# A minibinder on the sheet and helix of General stress protein 69

The binder covered a largely hydrophobic surface on General stress protein 69 from Eubacteriales, where several strands lay beside a helix, with polar and charged residues around the rim.

Target sequence, possibly one domain of the protein: MTLIDTAEMYGEGLAEELVGKAIKGYDREKLFLVSKVYPHNSGKNRIFKSCEETLKRMNVDYLDLYLLHWRGNVPLSETVECMEELVSKGKIKRWVVSNFDLDDMIELMNILNGNNCAINQVLYHLGSRGI

Starting binder, 66 residues: SREEREAAKRFIRNAVKAMKIAVKNNPDMTEEDFFYMLNAYLSDFYDELFSFEELLRLMRKYLAEN

The predicted pose of the binder on its target:
């Protein structure tokens, strides 16, 4: 299994395109592919297009992991709902949040399906001790 | 700085330990998937302190320590 970690931010999609070229001909099931969405693209009006463009640039049908790159102005409950829809549609296997502080993580845990953030058990445990 | 890097190494070591516990509590997720997920998360979190390769090497080392 090979991990490849990129983001739509990196080169404004150019890094994702390079990954797409580099993985041509590889057994998809032996790749663990990660990308990340800009906060301003993480709501219902933008995330589905952003994810689809990421998939097209990488020339794959799904991501193993999709990250909210950092917290922005989109309500977190909206992002969670959208991430769950991407999972149900088979576009991503799992999602996480990135660059969240403790208060952001507490808010996430109080949102419907926020506990489906794939890293919560680790981060919650570390965050509750983490000083 | 060296102090920041050493503190980060301790955090990464503890995160790998916590991951092994979380895997046992989450049967729908393999240890390999959880490892790669944690690697991606920590890589983004510590992008100024460690290269991707350094981080991966540290995580593999700490995973092997049981």

Binder helix 1 lay along the target's helix, from Q121 to L126. Helix 2 crossed the strands, and helix 3 reached target L3. All structures and shifts in binding described here were computed, with none measured experimentally. Each step altered the incumbent, the best design so far, and was judged against it.

## Helix 2 across the strands

Step 1 made the change A40Y, at an alanine that rested on target V34. Under this variant, interaction with the target was predicted to be disfavoured. No reliable bound arrangement emerged, so it could only be inferred that a ring was too large to fit between helix and sheet.

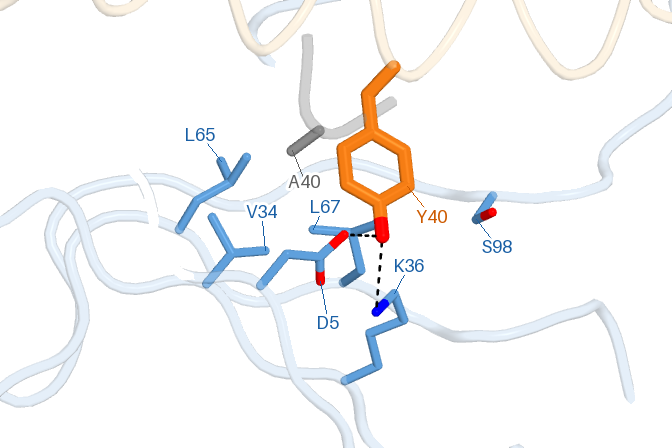
A40Y near target V34, K36 and L67, with the old side chain gray, the new one orange and target residues blue. These views use one predicted model apiece and draw its polar contacts as dashes; the text counts only contacts that most of the models share.

Step 2 tried N39Y, where asparagine leaned on target L3. The change was predicted to be about neutral for binding, and the incumbent stayed. Tyrosine still met L3, but binder F52 lost that contact, and binder D44 lost its hydrogen bonds to target H69 and N99. Any benefit from the larger side chain may have been offset.

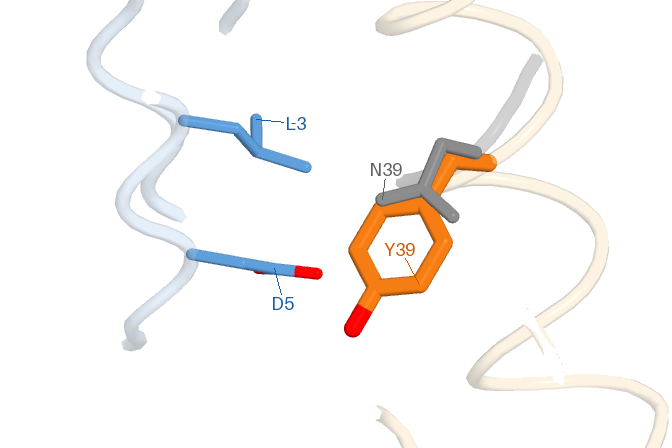
N39Y beside target L3 and D5.

Step 3 introduced Y41S, at a tyrosine that grazed target V97, S98 and L123. Following this change, the binder was expected to hold the target less tightly. The complex could not be modelled with confidence, though the ring perhaps filled more useful space than its light contacts implied.

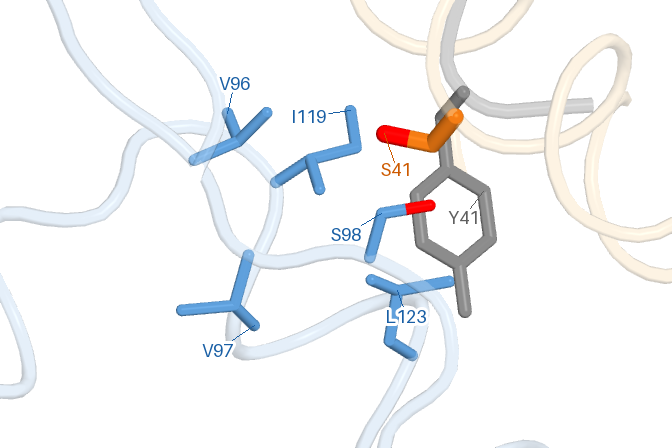
Y41S among target V97, S98, I119 and L123.

Step 4, D33E, lengthened an aspartate that formed a salt bridge with target R94. In this variant the modelled interaction was favoured, and it became the incumbent. Glutamate lay against target F32, without the bridge in this structure. Its extra methylene probably helped it reach the aromatic ring.

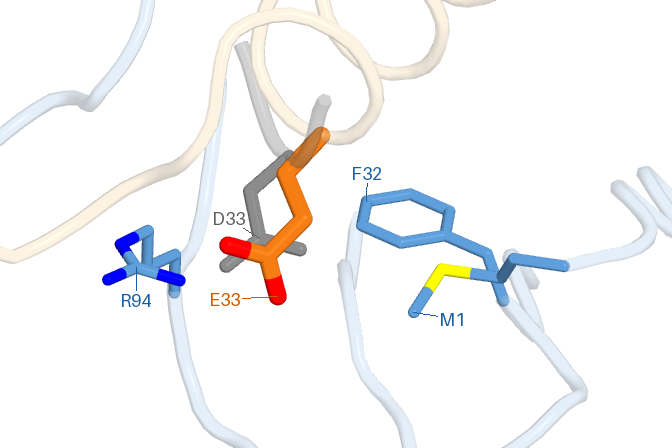
D33E with target M1, F32 and R94.

Step 5 made M37T, at a methionine nestled among target L65, V96, A118 and I119. The change helped predicted binding and was kept. Threonine retained L65 and A118, while binder E33 gained a salt bridge to target K93 and binder Y41 settled on target L123. A shorter side chain may have let its neighbours sit closer.

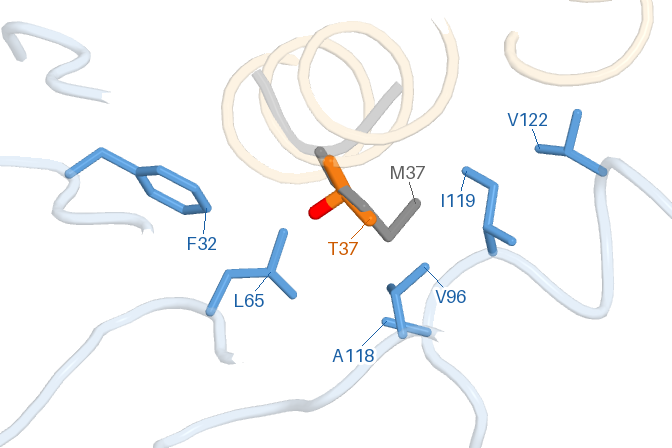
M37T among target L65, V96, A118 and I119.

Step 6, Y41F, removed the hydroxyl from a ring now touching target I119 and L123. Following it, the binder was predicted to bind less tightly, so tyrosine stayed. Phenylalanine kept those partners and added target V96, and binder A22 reached target V122. These contacts did not explain the loss, but together with Y41S the result suggested that the complete phenol group mattered.

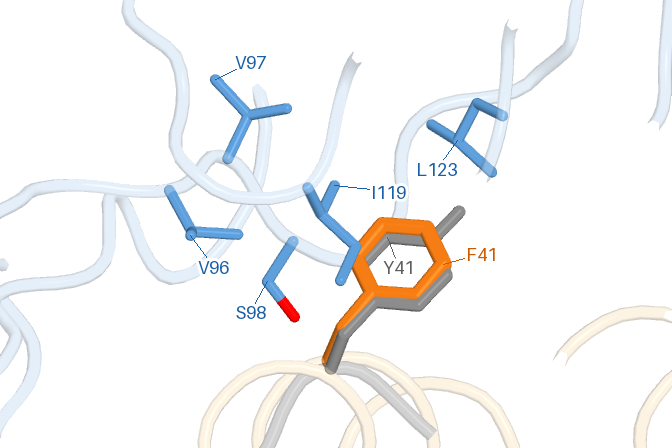
Y41F near target V96, I119 and L123.

Step 7 paired F11Y, at a ring lying on target L126, with T37V, at the threonine touching target L65 and A118. Under this variant, the computed interaction was disfavoured. Y11 kept L126 and V37 added target I119, but binder E33 lost target F32 and K93. That loss may have contributed, although neither change was tested alone.

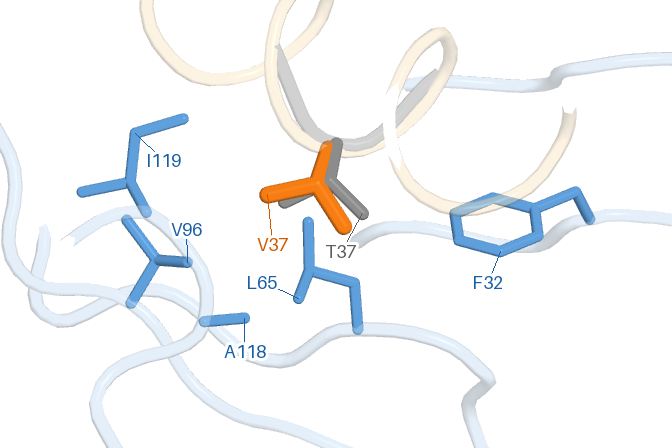
T37V among target F32, L65, A118 and I119.

## Around target V122 and the polar rim

Step 8 combined F34G and F52K, replacing rings that touched target V122 and L3, respectively. The changes helped predicted binding, and both were carried forward. G34 had no lasting target contact, K52 only brushed target D5 and Y10, and binder A22 left target Q121. Lysine may have suited the nearby acid, or removing bulk may have eased the fit, but the effects could not be separated.

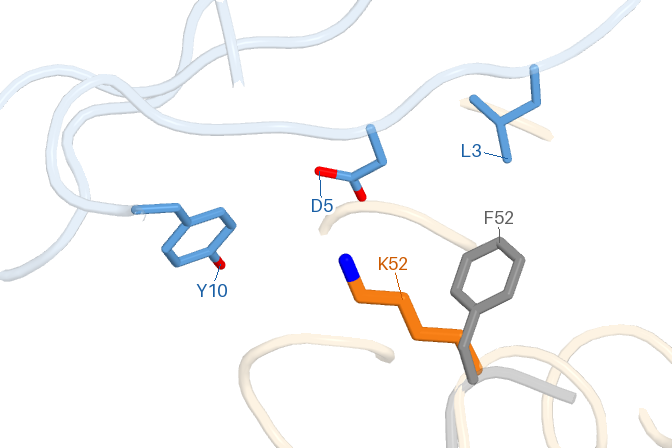
F52K near target L3, D5 and Y10.

Step 9 tried F45K, where phenylalanine skimmed target N99. Following this change, the binder was expected to bind more tightly, and it became the incumbent. Lysine touched N99 just as lightly, so contacts offered no explanation. A charged side chain plausibly suited this polar edge better than a hydrophobic ring.

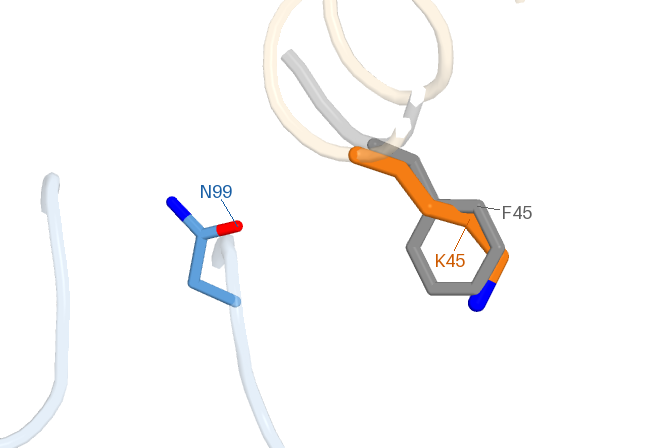
F45K beside target N99.

Step 10 made G34S, at a glycine in faint contact with target V122. With serine, interaction was predicted to be strongly disfavoured. S34 found no steady partner, binder M29 shifted from target R94 to Q121, and binder E33 lost the R94 salt bridge present in the incumbent. Serine may have disturbed this corner, though size alone was a doubtful explanation, since earlier incumbents had accommodated phenylalanine.

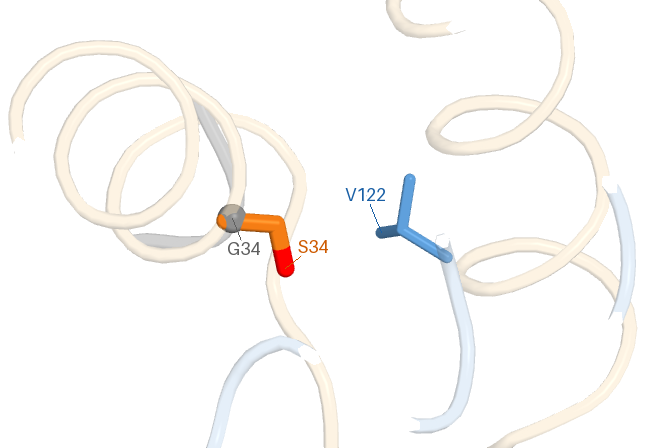
G34S beside target V122.

Step 11 joined M19L, at a methionine on target V122, with Y41F, at the tyrosine on target I119. Together the changes badly hurt predicted binding. L19 still met V122, and F41 touched both I119 and L123, leaving no obvious cause. Y41F had already lost ground alone, and the steeper fall hinted that M19L added a cost, although the incumbent now differed.

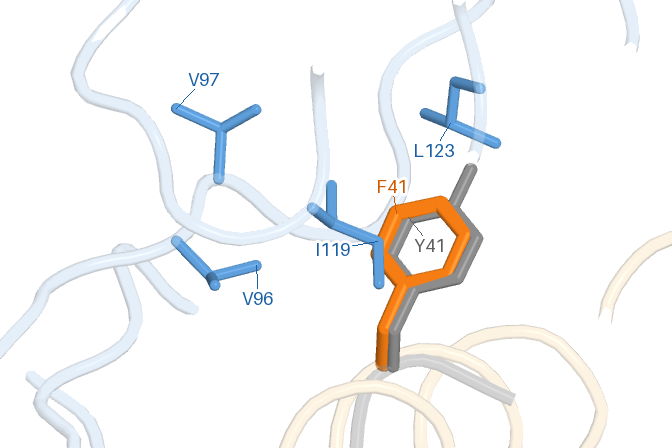
Y41F with target V96, V97, I119 and L123.

## The target's N-terminus and neighbouring strands

Step 12, E33D, shortened the glutamate that touched target F32 and paired with R94. Following this reversal, the binder was computed to bind less tightly. Aspartate kept the salt bridge but lost F32, and binder E32 lost its hydrogen bond to the backbone of target M1. As in step 4, reach appeared to matter when charge was unchanged.

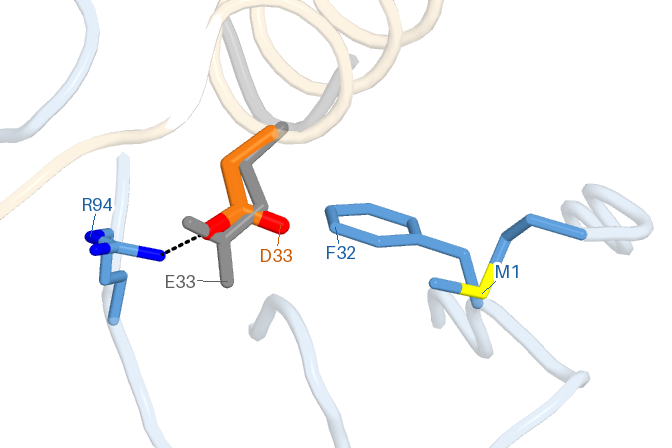
E33D with target M1, F32 and R94.

Step 13 combined E32I and Y36S. Both original residues lay against target M1 and hydrogen-bonded to its backbone, and Y36 also covered target L3 and F32. Under this variant, the modelled interaction was heavily disfavoured. I32 still touched M1 and S36 retained only F32, with the backbone bonds gone. The pair probably loosened the hold on the N-terminus, in unknown shares.

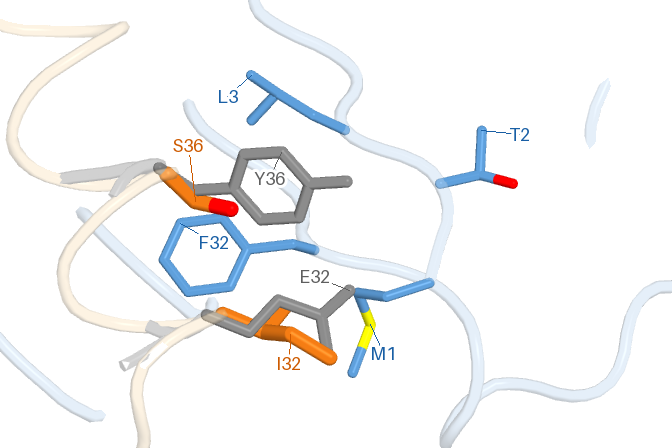
Y36S and E32I near target M1, L3 and F32.

Step 14 brought together F11Y, at the ring on target L126 and I131, and N39Y, at the asparagine on target L3. The changes were roughly neutral for predicted binding and were not kept. Y11 held L126 but lost I131, while Y39 stayed on L3. Both sites seemed to tolerate tyrosine, which pointed tentatively to T37V as the difficulty in step 7.

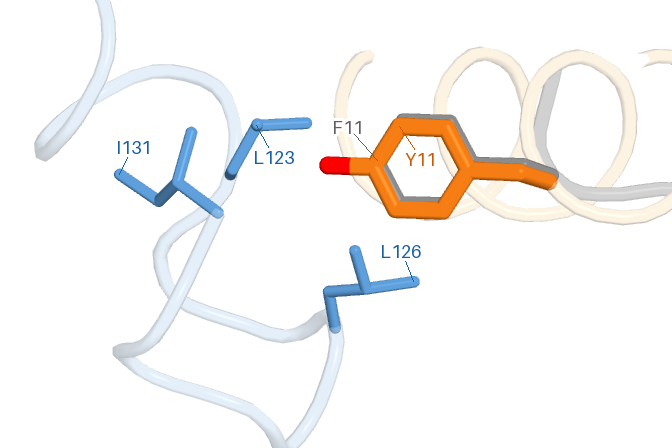
F11Y near target L123, L126 and I131.

Step 15 made Y36E, at the tyrosine spanning target M1, L3 and F32. Following this change, weaker binding was predicted. Glutamate kept only F32, and neither it nor binder E32 bonded to the M1 backbone. Binder N14 gained target L126 and binder D44 hydrogen-bonded to target N99, apparently too little to make up for a broad ring over hydrophobic side chains.

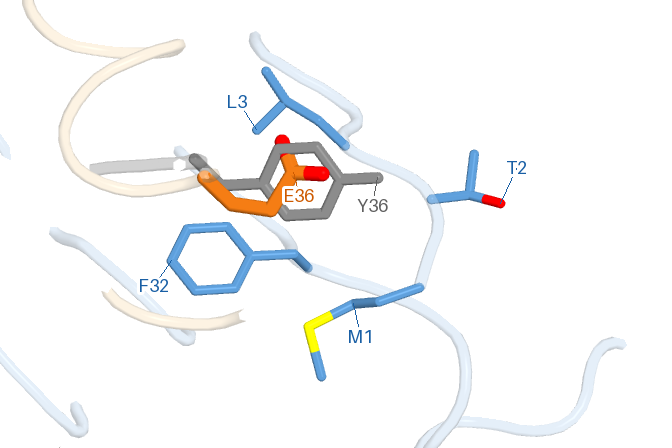
Y36E near target M1, L3 and F32.

## Along the target's helix

Step 16 tried L38M, at a leucine resting on target V122. Under this variant, interaction was expected to be strongly disfavoured. Methionine added target I119, but binder M19, I21 and T37 lost target V122, H125 and A118, respectively. The longer side chain may have nudged both binder helices out of place.

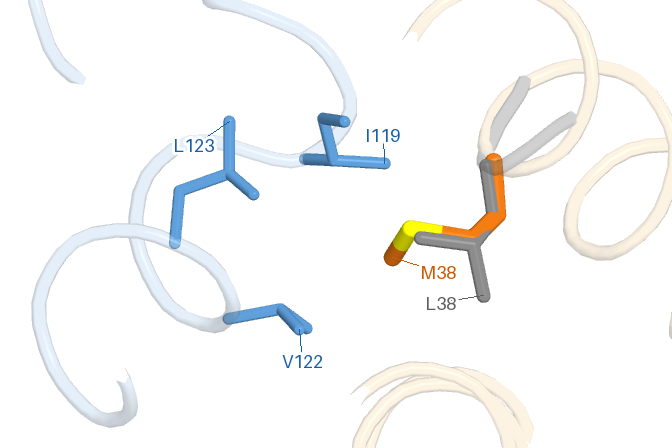
L38M beside target I119, V122 and L123.

Step 17 paired K17F, at a lysine close to the like charge of target R129, with A18M, at an alanine against target H125 and L126. The changes greatly hurt predicted binding. F17 made no persistent contact, and M18 met target V122 and H125. Binder M29 and T37 gained target I119, and binder A40 gained target L67, but the contacts lost in step 16 vanished again. Added bulk may have shifted the helices, though neither change was isolated.

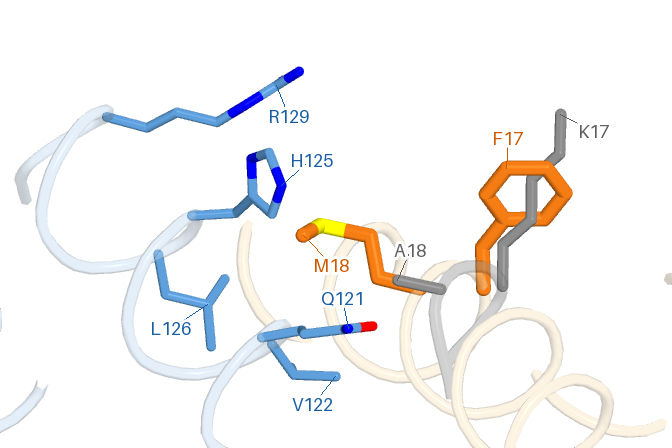
A18M and K17F near target V122, H125, L126 and R129.

## What the surface asked of a binder

The best design was the incumbent from step 9, carrying D33E, F34G, M37T, F45K and F52K. It ranked far above the start in predicted binding, and its interface was modelled with confidence.

Final sequence: SREEREAAKRFIRNAVKAMKIAVKNNPDMTEEEGFYTLNAYLSDKYDELFSKEELLRLMRKYLAEN

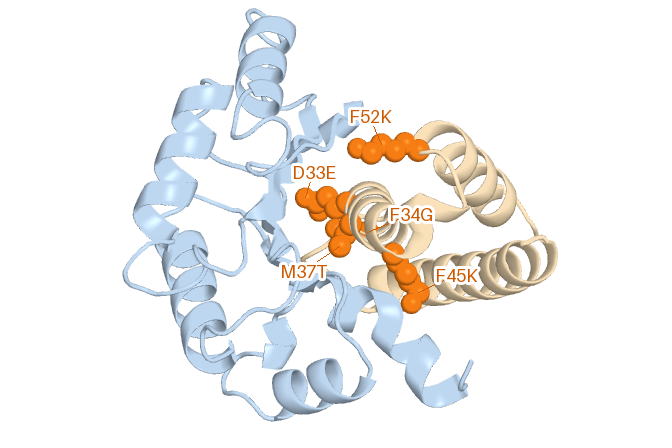
The whole final complex, with the target pale blue, the binder pale orange and side chains that differ from the start as orange spheres.

The predictions favoured an interface carried by binder helix 2. It worked best with an aromatic Y36 over target M1, L3 and F32, joined by binder E32 in bonding to the M1 backbone, and with a long acid at binder position 33 reaching target F32 and R94. Compact T37 and A40 suited the strands, while L38 and Y41 suited target V122 and I119. Binder helix 1 covered the target's helix through F11, A18, M19 and I21. Lysine was favoured at binder position 45, and at 52 in combination with glycine at 34.

The predictions argued against a large ring at binder position 40, serine at 34, methionine at 38, a shorter acid at 33, paired bulky residues at 17 and 18, and replacing tyrosine at 36 or 41. Extra contacts at one position often came with losses elsewhere, so the favoured side chains appeared to be those that let the whole interface fit together.